The starting design is a nanobody modelled against a DUF3887 domain-containing protein from Cytophagales, where it sits on a mostly helical surface.

Target: MKTILFSGILWLLAATCFGQSSDMELTNKLKEKIALACKLTDKDQIQRMQELHQTLFKKIDKTLEGPASYELVFQKPDSTLSKDLFEFIQFERLCCPWLRFQLTFSPGDGPVLLRMGDSVETKEMVYLVMELDKLPNKH

Starting nanobody: QVQLVESGGGLVQAGDSLRLSCAASGRTSFGIVSGWFRQAPGKERERVASIFAVSGSTDYADSVKGRFTISRDNAKRTLYLQMNTLKPEDTAVYYCAAFDARRGTYWGQGTQVTVSS

In silico complex, binder last:
Amino acid sequence: MKTILFSGILWLLAATCFGQSSDMELTNKLKEKIALACKLTDKDQIQRMQELHQTLFKKIDKTLEGPASYELVFQKPDSTLSKDLFEFIQFERLCCPWLRFQLTFSPGDGPVLLRMGDSVETKEMVYLVMELDKLPNKH
Amino acid sequence: QVQLVESGGGLVQAGDSLRLSCAASGRTSFGIVSGWFRQAPGKERERVASIFAVSGSTDYADSVKGRFTISRDNAKRTLYLQMNTLKPEDTAVYYCAAFDARRGTYWGQGTQVTVSS
Repeated sequence: MKTILFSGILWLLAATCFGQSSDMELTNKLKEKIALACKLTDKDQIQRMQELHQTLFKKIDKTLEGPASYELVFQKPDSTLSKDLFEFIQFERLCCPWLRFQLTFSPGDGPVLLRMGDSVETKEMVYLVMELDKLPNKH
Repeated sequence: QVQLVESGGGLVQAGDSLRLSCAASGRTSFGIVSGWFRQAPGKERERVASIFAVSGSTDYADSVKGRFTISRDNAKRTLYLQMNTLKPEDTAVYYCAAFDARRGTYWGQGTQVTVSS
């Protein structure tokens, strides 16, 4: 089973896809720009982010696409979800300072929602760097 | 490609200016990053300038810094290249290109720029 990368910093660390050199030049310049903005360079923090990615990915029930954002749905939140989400957001903001995050806690044991993005441009960036094409069903 | 269309090329004298336009037709956009490339006779295609959607920041090849300016008008769905102080070495076919996470990189058909000495 291929590990799905779910983070701006993890996307920067992933192997690049090779194509024609001209086709790659725009994506290489994009990666360079994101890397220059990213302040998450500590190896222990990166390892913790990888652990959070694995934990949080398993808990996502679906992804909702809006006009300017994506929203992750955690249908049955467990006792560690809120702490893990806050820690994930703290790390991700070091690498993606251009990204708006919004958490919504439903009453009781209801769903937790994580919204990412606030424009067409940041929404497209979220899709790319969070590898949302590799997540199950978006509704 | 039919979805990106360059215009504004032509024959000019050294020292002249030209503005290239790239129109995104239909549902086509300029993606997360877009730019201008050029290919001179007998040479490989090279990147001239790029612009990032999120920040609006730009990046230029060393050979055109200070002379060329890339800009993007989202309302008109148009990408521009302002080329000042043109040199014979700038003679090439100029292509616009864009990258979108879902489609990958997509290209226009090109417009000829010829700078006579």

Numbering runs sequentially along each chain, not by an antibody scheme. All structures and binding changes here are computational predictions rather than observations.

The binder's I32, V33, F52, V54 and F99 cover a hydrophobic patch formed by target L26, L30, W98, M125 and L128, while framework F37 and W107 lie against target S22. Around the edge, binder D59 forms a salt bridge with target K29, and R102 with target E65. Binder R47 and D100 sit near like charges, target K29 and E124 respectively. Every swap is made in the binder, and each variant is compared with the running best.

V54A with A98Y is predicted to bind more weakly. V54, in CDR2, rests against target W98, E121 and M125, whereas binder A98, in CDR3, only grazes target L26. The variant has no reliable placement. Alanine may leave a hydrophobic gap, or tyrosine may crowd the loop.

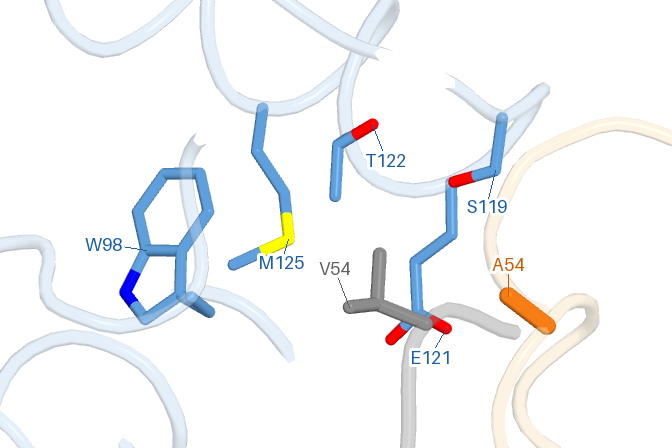
V54A beside target W98, E121 and M125, with the old side chain gray, the new one orange and the target's residues blue. Dashes in these pictures mark polar contacts in a single prediction; a bond that most other predictions lack is treated as absent in the text.

F52L with D59S is predicted to impair binding severely. In CDR2, F52 lies across target K29, L30 and K33, and D59 pairs with K29. The variant finds no convincing pose, possibly because shrinking the ring and removing the charge loosen the same stretch of helix.

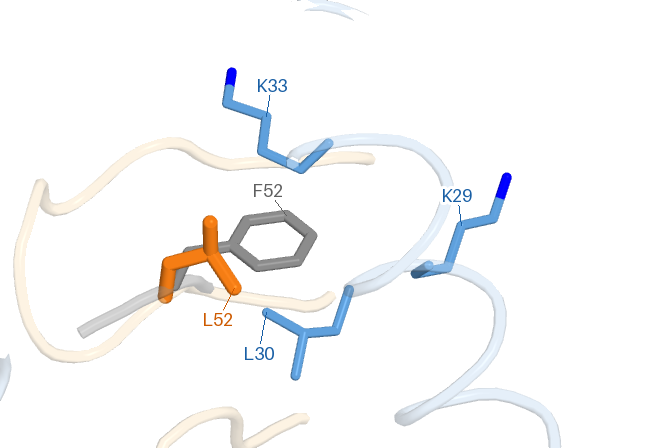
F52L, overlaid on the earlier design's pose, with target K29, L30 and K33.

A98V with A101L scores far below the running best. A101, in CDR3, fits against target Y127 and L128, and the model cannot dock the enlarged loop with confidence. Leucine may be too bulky there, though this variant alone cannot separate the swaps.

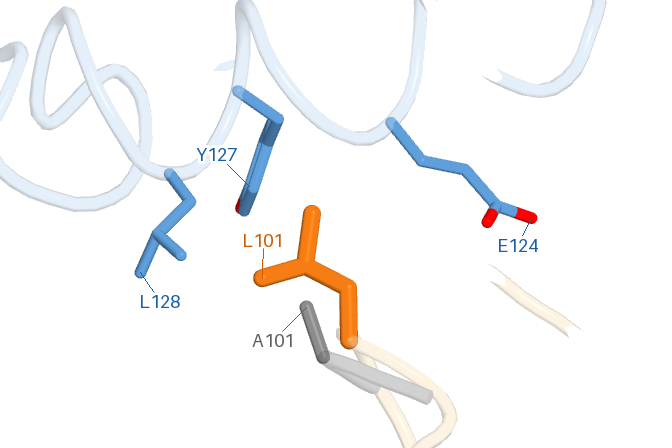
A101L near target E124, Y127 and L128.

I32R with D59E is predicted to be very harmful. I32, in CDR1, nestles among target L30, E124, M125 and L128, and no dependable pose survives the change. Arginine would put a charge into largely greasy surroundings, while glutamate keeps the charge facing target K29 but lengthens its reach.

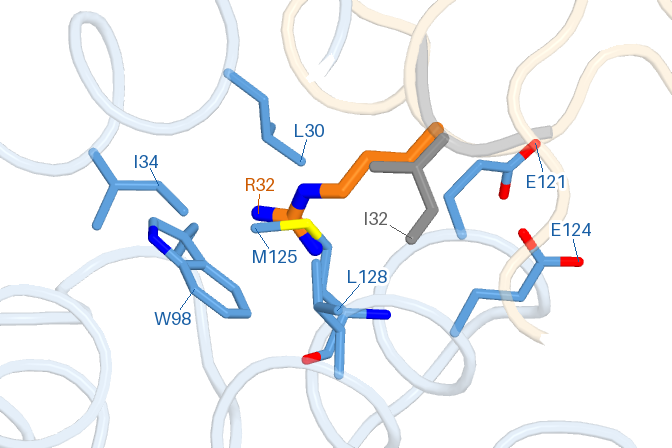
I32R, overlaid on the earlier design's pose, among target L30, E124, M125 and L128.

I32R with S57T is also predicted to bind much more weakly, again without a settled pose. S57 only brushes target K33, and threonine is a modest change. The shared arginine is therefore the likelier cause in both variants.

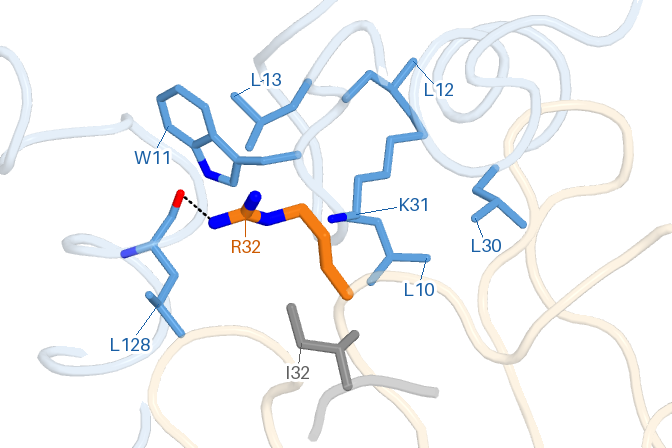
I32R with target L10, W11, L12, L13, L30 and L128.

I32P with D100Q is predicted to bind much more tightly. Proline keeps the contacts with target L30, E124 and M125 but gives up L128. Glutamine only skims target E124, removing the acid that faced it. Binder A101 now packs against E124 and hydrogen-bonds to it through its backbone, while letting go of target L128; V54 loses target E121. Relief of repulsion and a stiffer CDR1 could both contribute. The pair is carried forward.

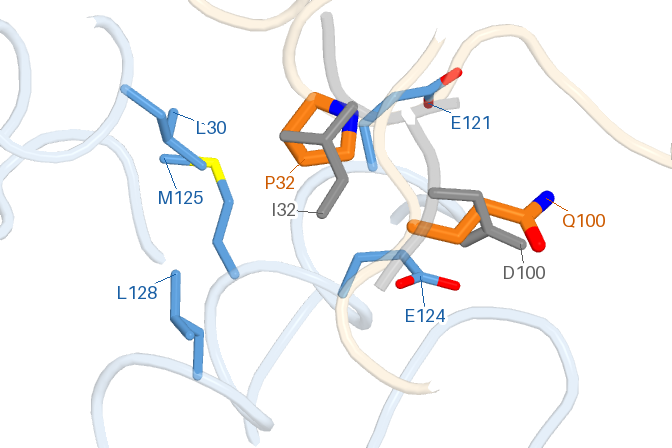
I32P and D100Q with target L30, E121, E124, M125 and L128.

S55F is predicted to improve binding. The CDR2 serine has no lasting contact, but phenylalanine reaches target K33, I34, A37, W98 and M125, plausibly burying more of the hydrophobic patch. Elsewhere, binder R47 gains a salt bridge to target E25 and P32 takes over from A53 against target E121, while S57 loses a hydrogen bond to target K33 and F99 slips off target L26. F55 joins the running best.

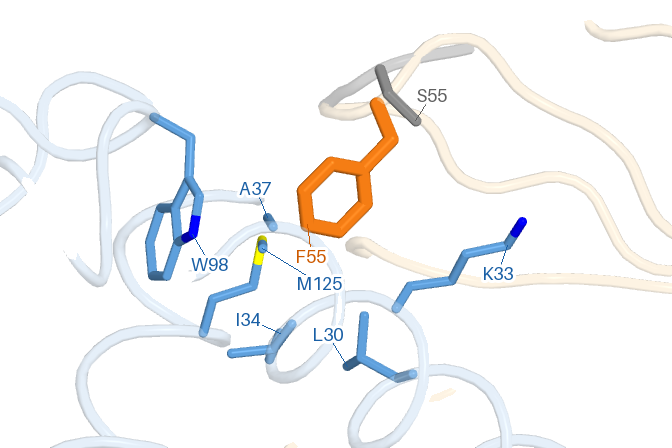
S55F among target L30, K33, I34, A37, W98 and M125.

A98V with R102S is predicted to be harmless, with no gain either, and is not kept. Valine grazes target L26 just as alanine does. Serine still touches target Y127 but loses the salt bridge to E65, so that bridge appears dispensable. Valine's tolerance here also points to A101L as the earlier problem, although the background has changed.

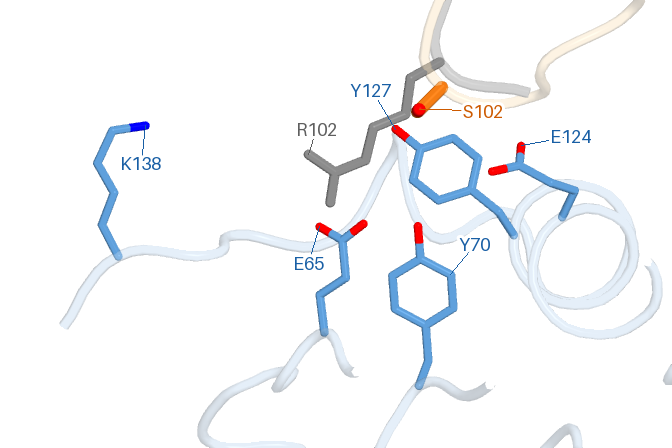
R102S near target E65, Y70 and Y127.

S57E scores level with the running best. Glutamate turns a glancing contact with target K33 into a salt bridge, and binder R45 gains another with target D23. Such pairs at the rim may barely repay the cost of shedding water. Serine stays.

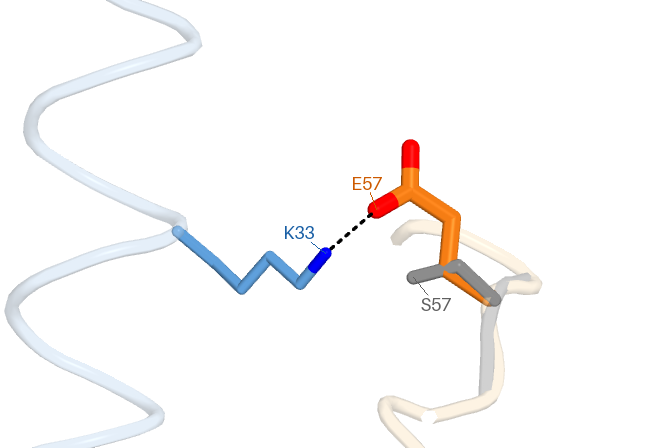
S57E beside target K33.

G31N with A101K is predicted to impair binding sharply. G31, in CDR1, lightly touches target E121, while A101 sits against target E124 and Y127, its backbone bonded to E124. The variant cannot be placed reliably. Despite the nearby acid, lysine may be too long for this spot, as leucine may have been.

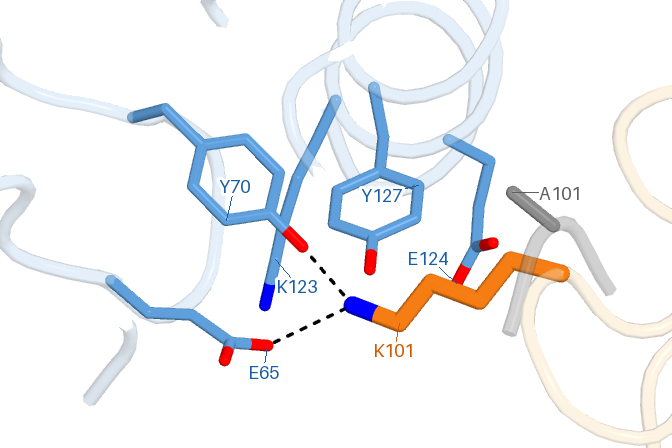
A101K near target K123, E124 and Y127.

F55V with A97F scores below the running best. Valine only skims target K33, I34, W98 and M125 and no longer reaches A37. F97 turns a faint contact with target L26 into real packing, and binder D59 gains a bridge to target K33, but V33 loses target L26 and F37 loses target S22. The missing ring at position 55 is a plausible cause, given its predicted benefit on its own.

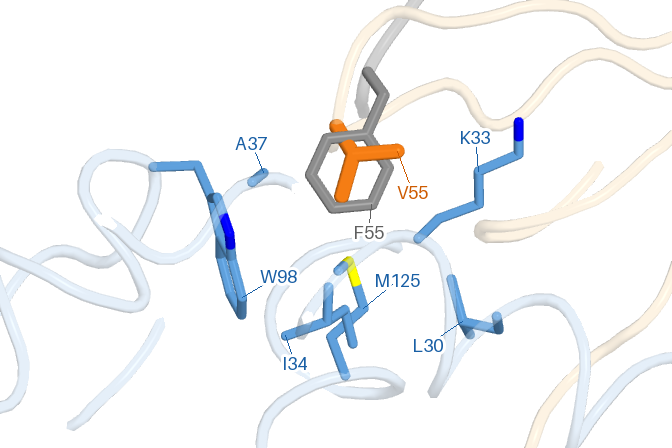
F55V with target K33, I34, A37, W98 and M125.

G31N with R102Y is predicted to be harmful. Asparagine hydrogen-bonds to the backbone of target V120 and packs against E121 and E124. Tyrosine trades the bridge to target E65 for contacts with L128, E131 and D133, keeps Y127, and bonds to the L128 backbone. Binder P32 loses target E121 and F55 loses target A37, but the contacts do not clearly explain the drop. Because G31N docks here, A101K becomes the stronger suspect in its earlier pairing.

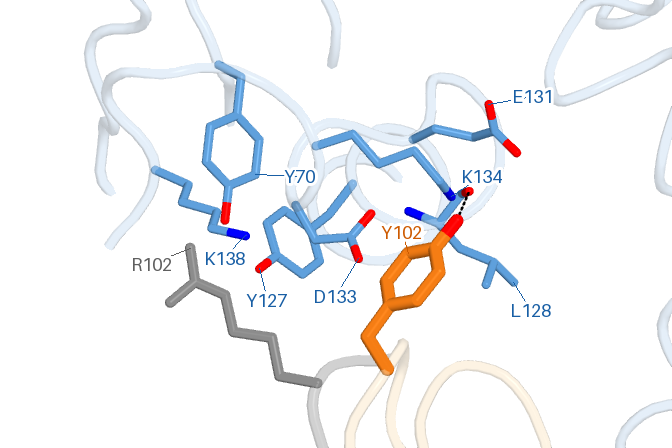
R102Y beside target Y127, L128, E131 and D133.

S34A with F99Y leaves predicted binding essentially unchanged. Binder position 34 only brushes target L26 either way. Tyrosine keeps the CDR3 ring against target T27 and L30 while losing L128, suggesting that either aromatic serves. Neither swap is kept.

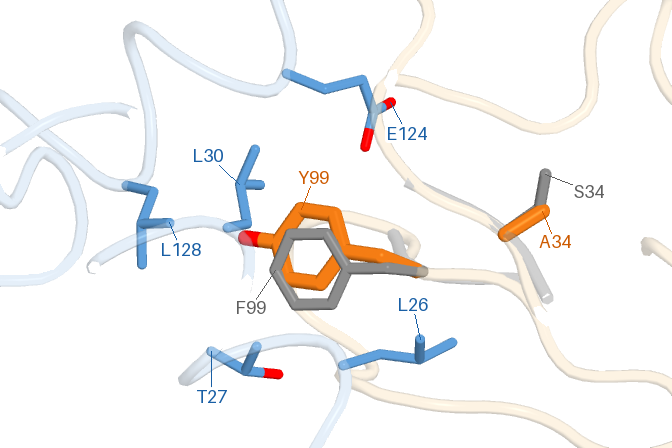
F99Y and S34A with target L26, T27, L30 and L128.

F52L with R102H is predicted to bind more weakly. Leucine still meets target K29, L30 and K33, and histidine keeps target Y127 but not the E65 bridge. Binder R47 also loses its bridge to target E25, and W107 its hydrogen bond to target D23. Since R102S gave up E65 without apparent cost, thinner packing at position 52 or these framework losses seem likelier explanations.

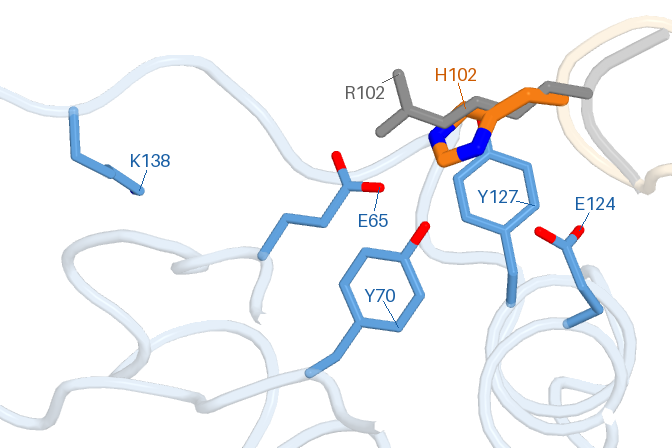
R102H near target E65, Y70 and Y127.

P32L with A98W is predicted to impair binding. Leucine keeps target L30, E124 and M125 and exchanges E121 for L128, much like the original isoleucine. Tryptophan, for all its size, scarcely touches target L26. Binder R47 and R72 lose their bridges to target E25 and E121, and A101 leaves target Y127. Losing proline's rigidity or accommodating the large ring could each shift the fit.

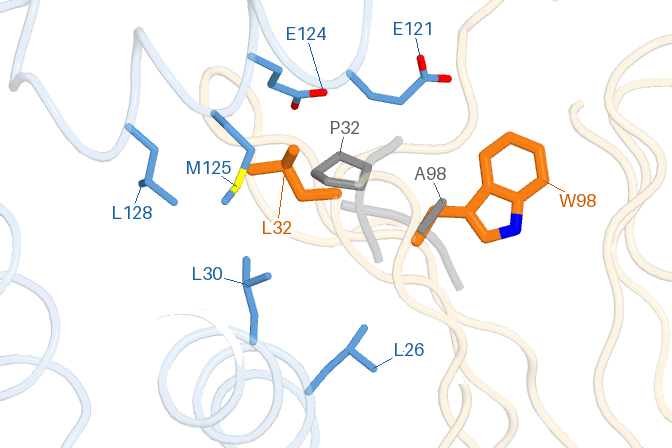
P32L and A98W with target L26, L30, E121, E124, M125 and L128.

S34D with A53P is predicted to be helpful and becomes the running best. Aspartate only grazes target L26, as serine did, and proline gives up alanine's faint touch on target E121. Direct contacts do not explain the gain. Proline might steady the CDR2 turn carrying V54 and F55, but neither swap is tested alone.

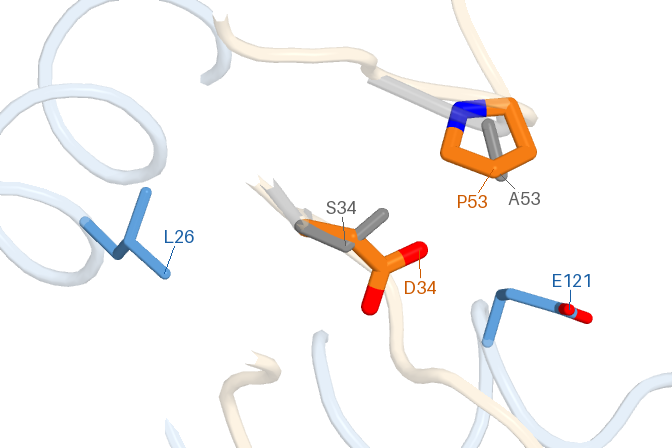
S34D and A53P with target L26 and E121.

G31Y with F99N scores far below the running best. F99 covers target L26, T27 and L30, and G31 sits at the edge of target E121. The variant has no trustworthy pose. A small amide would cover the leucines poorly, and tyrosine may not fit where glycine does.

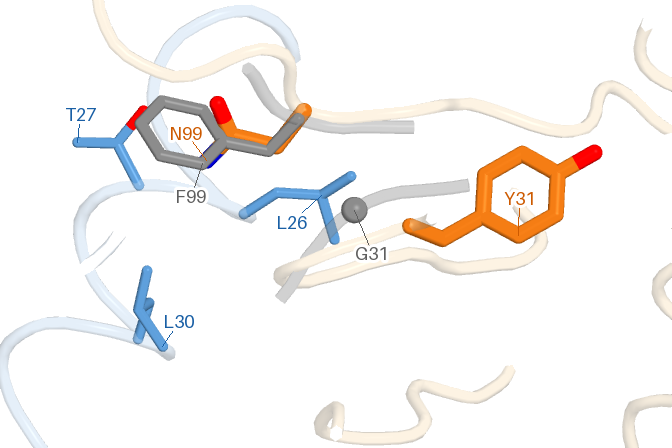
F99N and G31Y, overlaid on the earlier design's pose, with target L26, T27 and L30.

G31L with F99H is predicted to be very harmful, and its placement is likewise uncertain. Histidine keeps a ring for target L26, T27 and L30, but a smaller, more polar one, while leucine adds bulk near target E121. Either could be responsible.

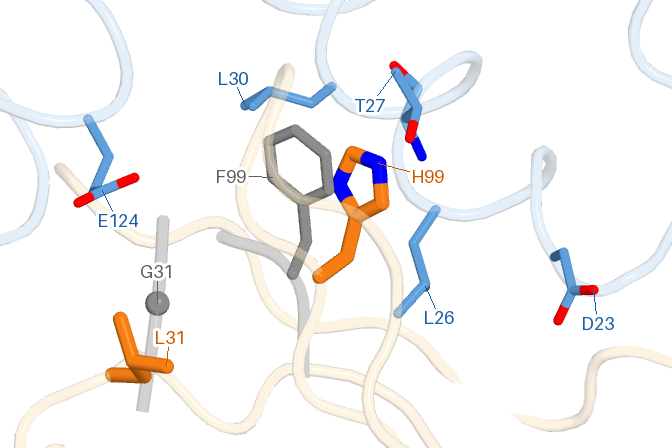
F99H and G31L, overlaid on the earlier design's pose, with target D23, L26, T27, L30 and E124.

The best design overall carries I32P, S34D, A53P, S55F and D100Q. It is predicted to bind much more tightly than the start, with a confidently modelled interface.

Final nanobody: QVQLVESGGGLVQAGDSLRLSCAASGRTSFGPVDGWFRQAPGKERERVASIFPVFGSTDYADSVKGRFTISRDNAKRTLYLQMNTLKPEDTAVYYCAAFQARRGTYWGQGTQVTVSS

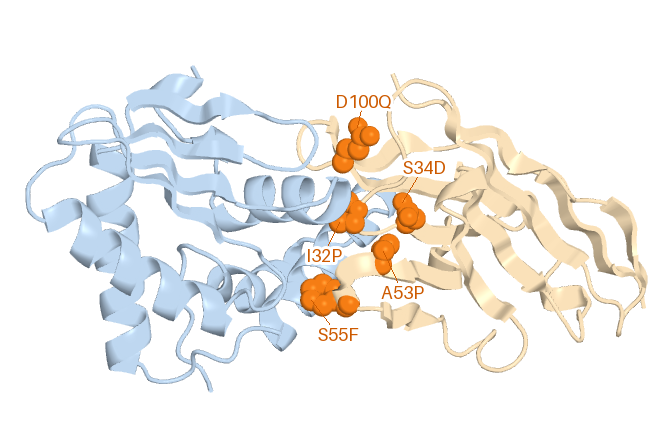
The final complex, with the target pale blue, the binder pale orange and the side chains that differ from the start as orange spheres.

For this target, the predictions favor hydrophobic cover over its L26, L30, I34, W98 and M125. In the binder, that means compact P32, V33 and V54, phenylalanine at 52 and 55, and phenylalanine or tyrosine at 99. F55 has the clearest support, being the only gain from a lone swap. Near target E124, they favor neutral Q100 and small A101, whose backbone supplies a hydrogen bond. D34 and P53 are favored as a pair, for uncertain reasons.

At the rim, the best model keeps binder R47, D59 and R72 paired with target E25, K29 and E121, and framework F37 and W107 against target S22. Adding a bridge from position 57 or losing the one from 102 makes little predicted difference. The predictions argue against arginine at 32 and, less firmly because the swaps came in pairs, against replacing G31, enlarging A101, putting large rings at 98, shrinking 52, 54 or 55, and placing asparagine or histidine at 99.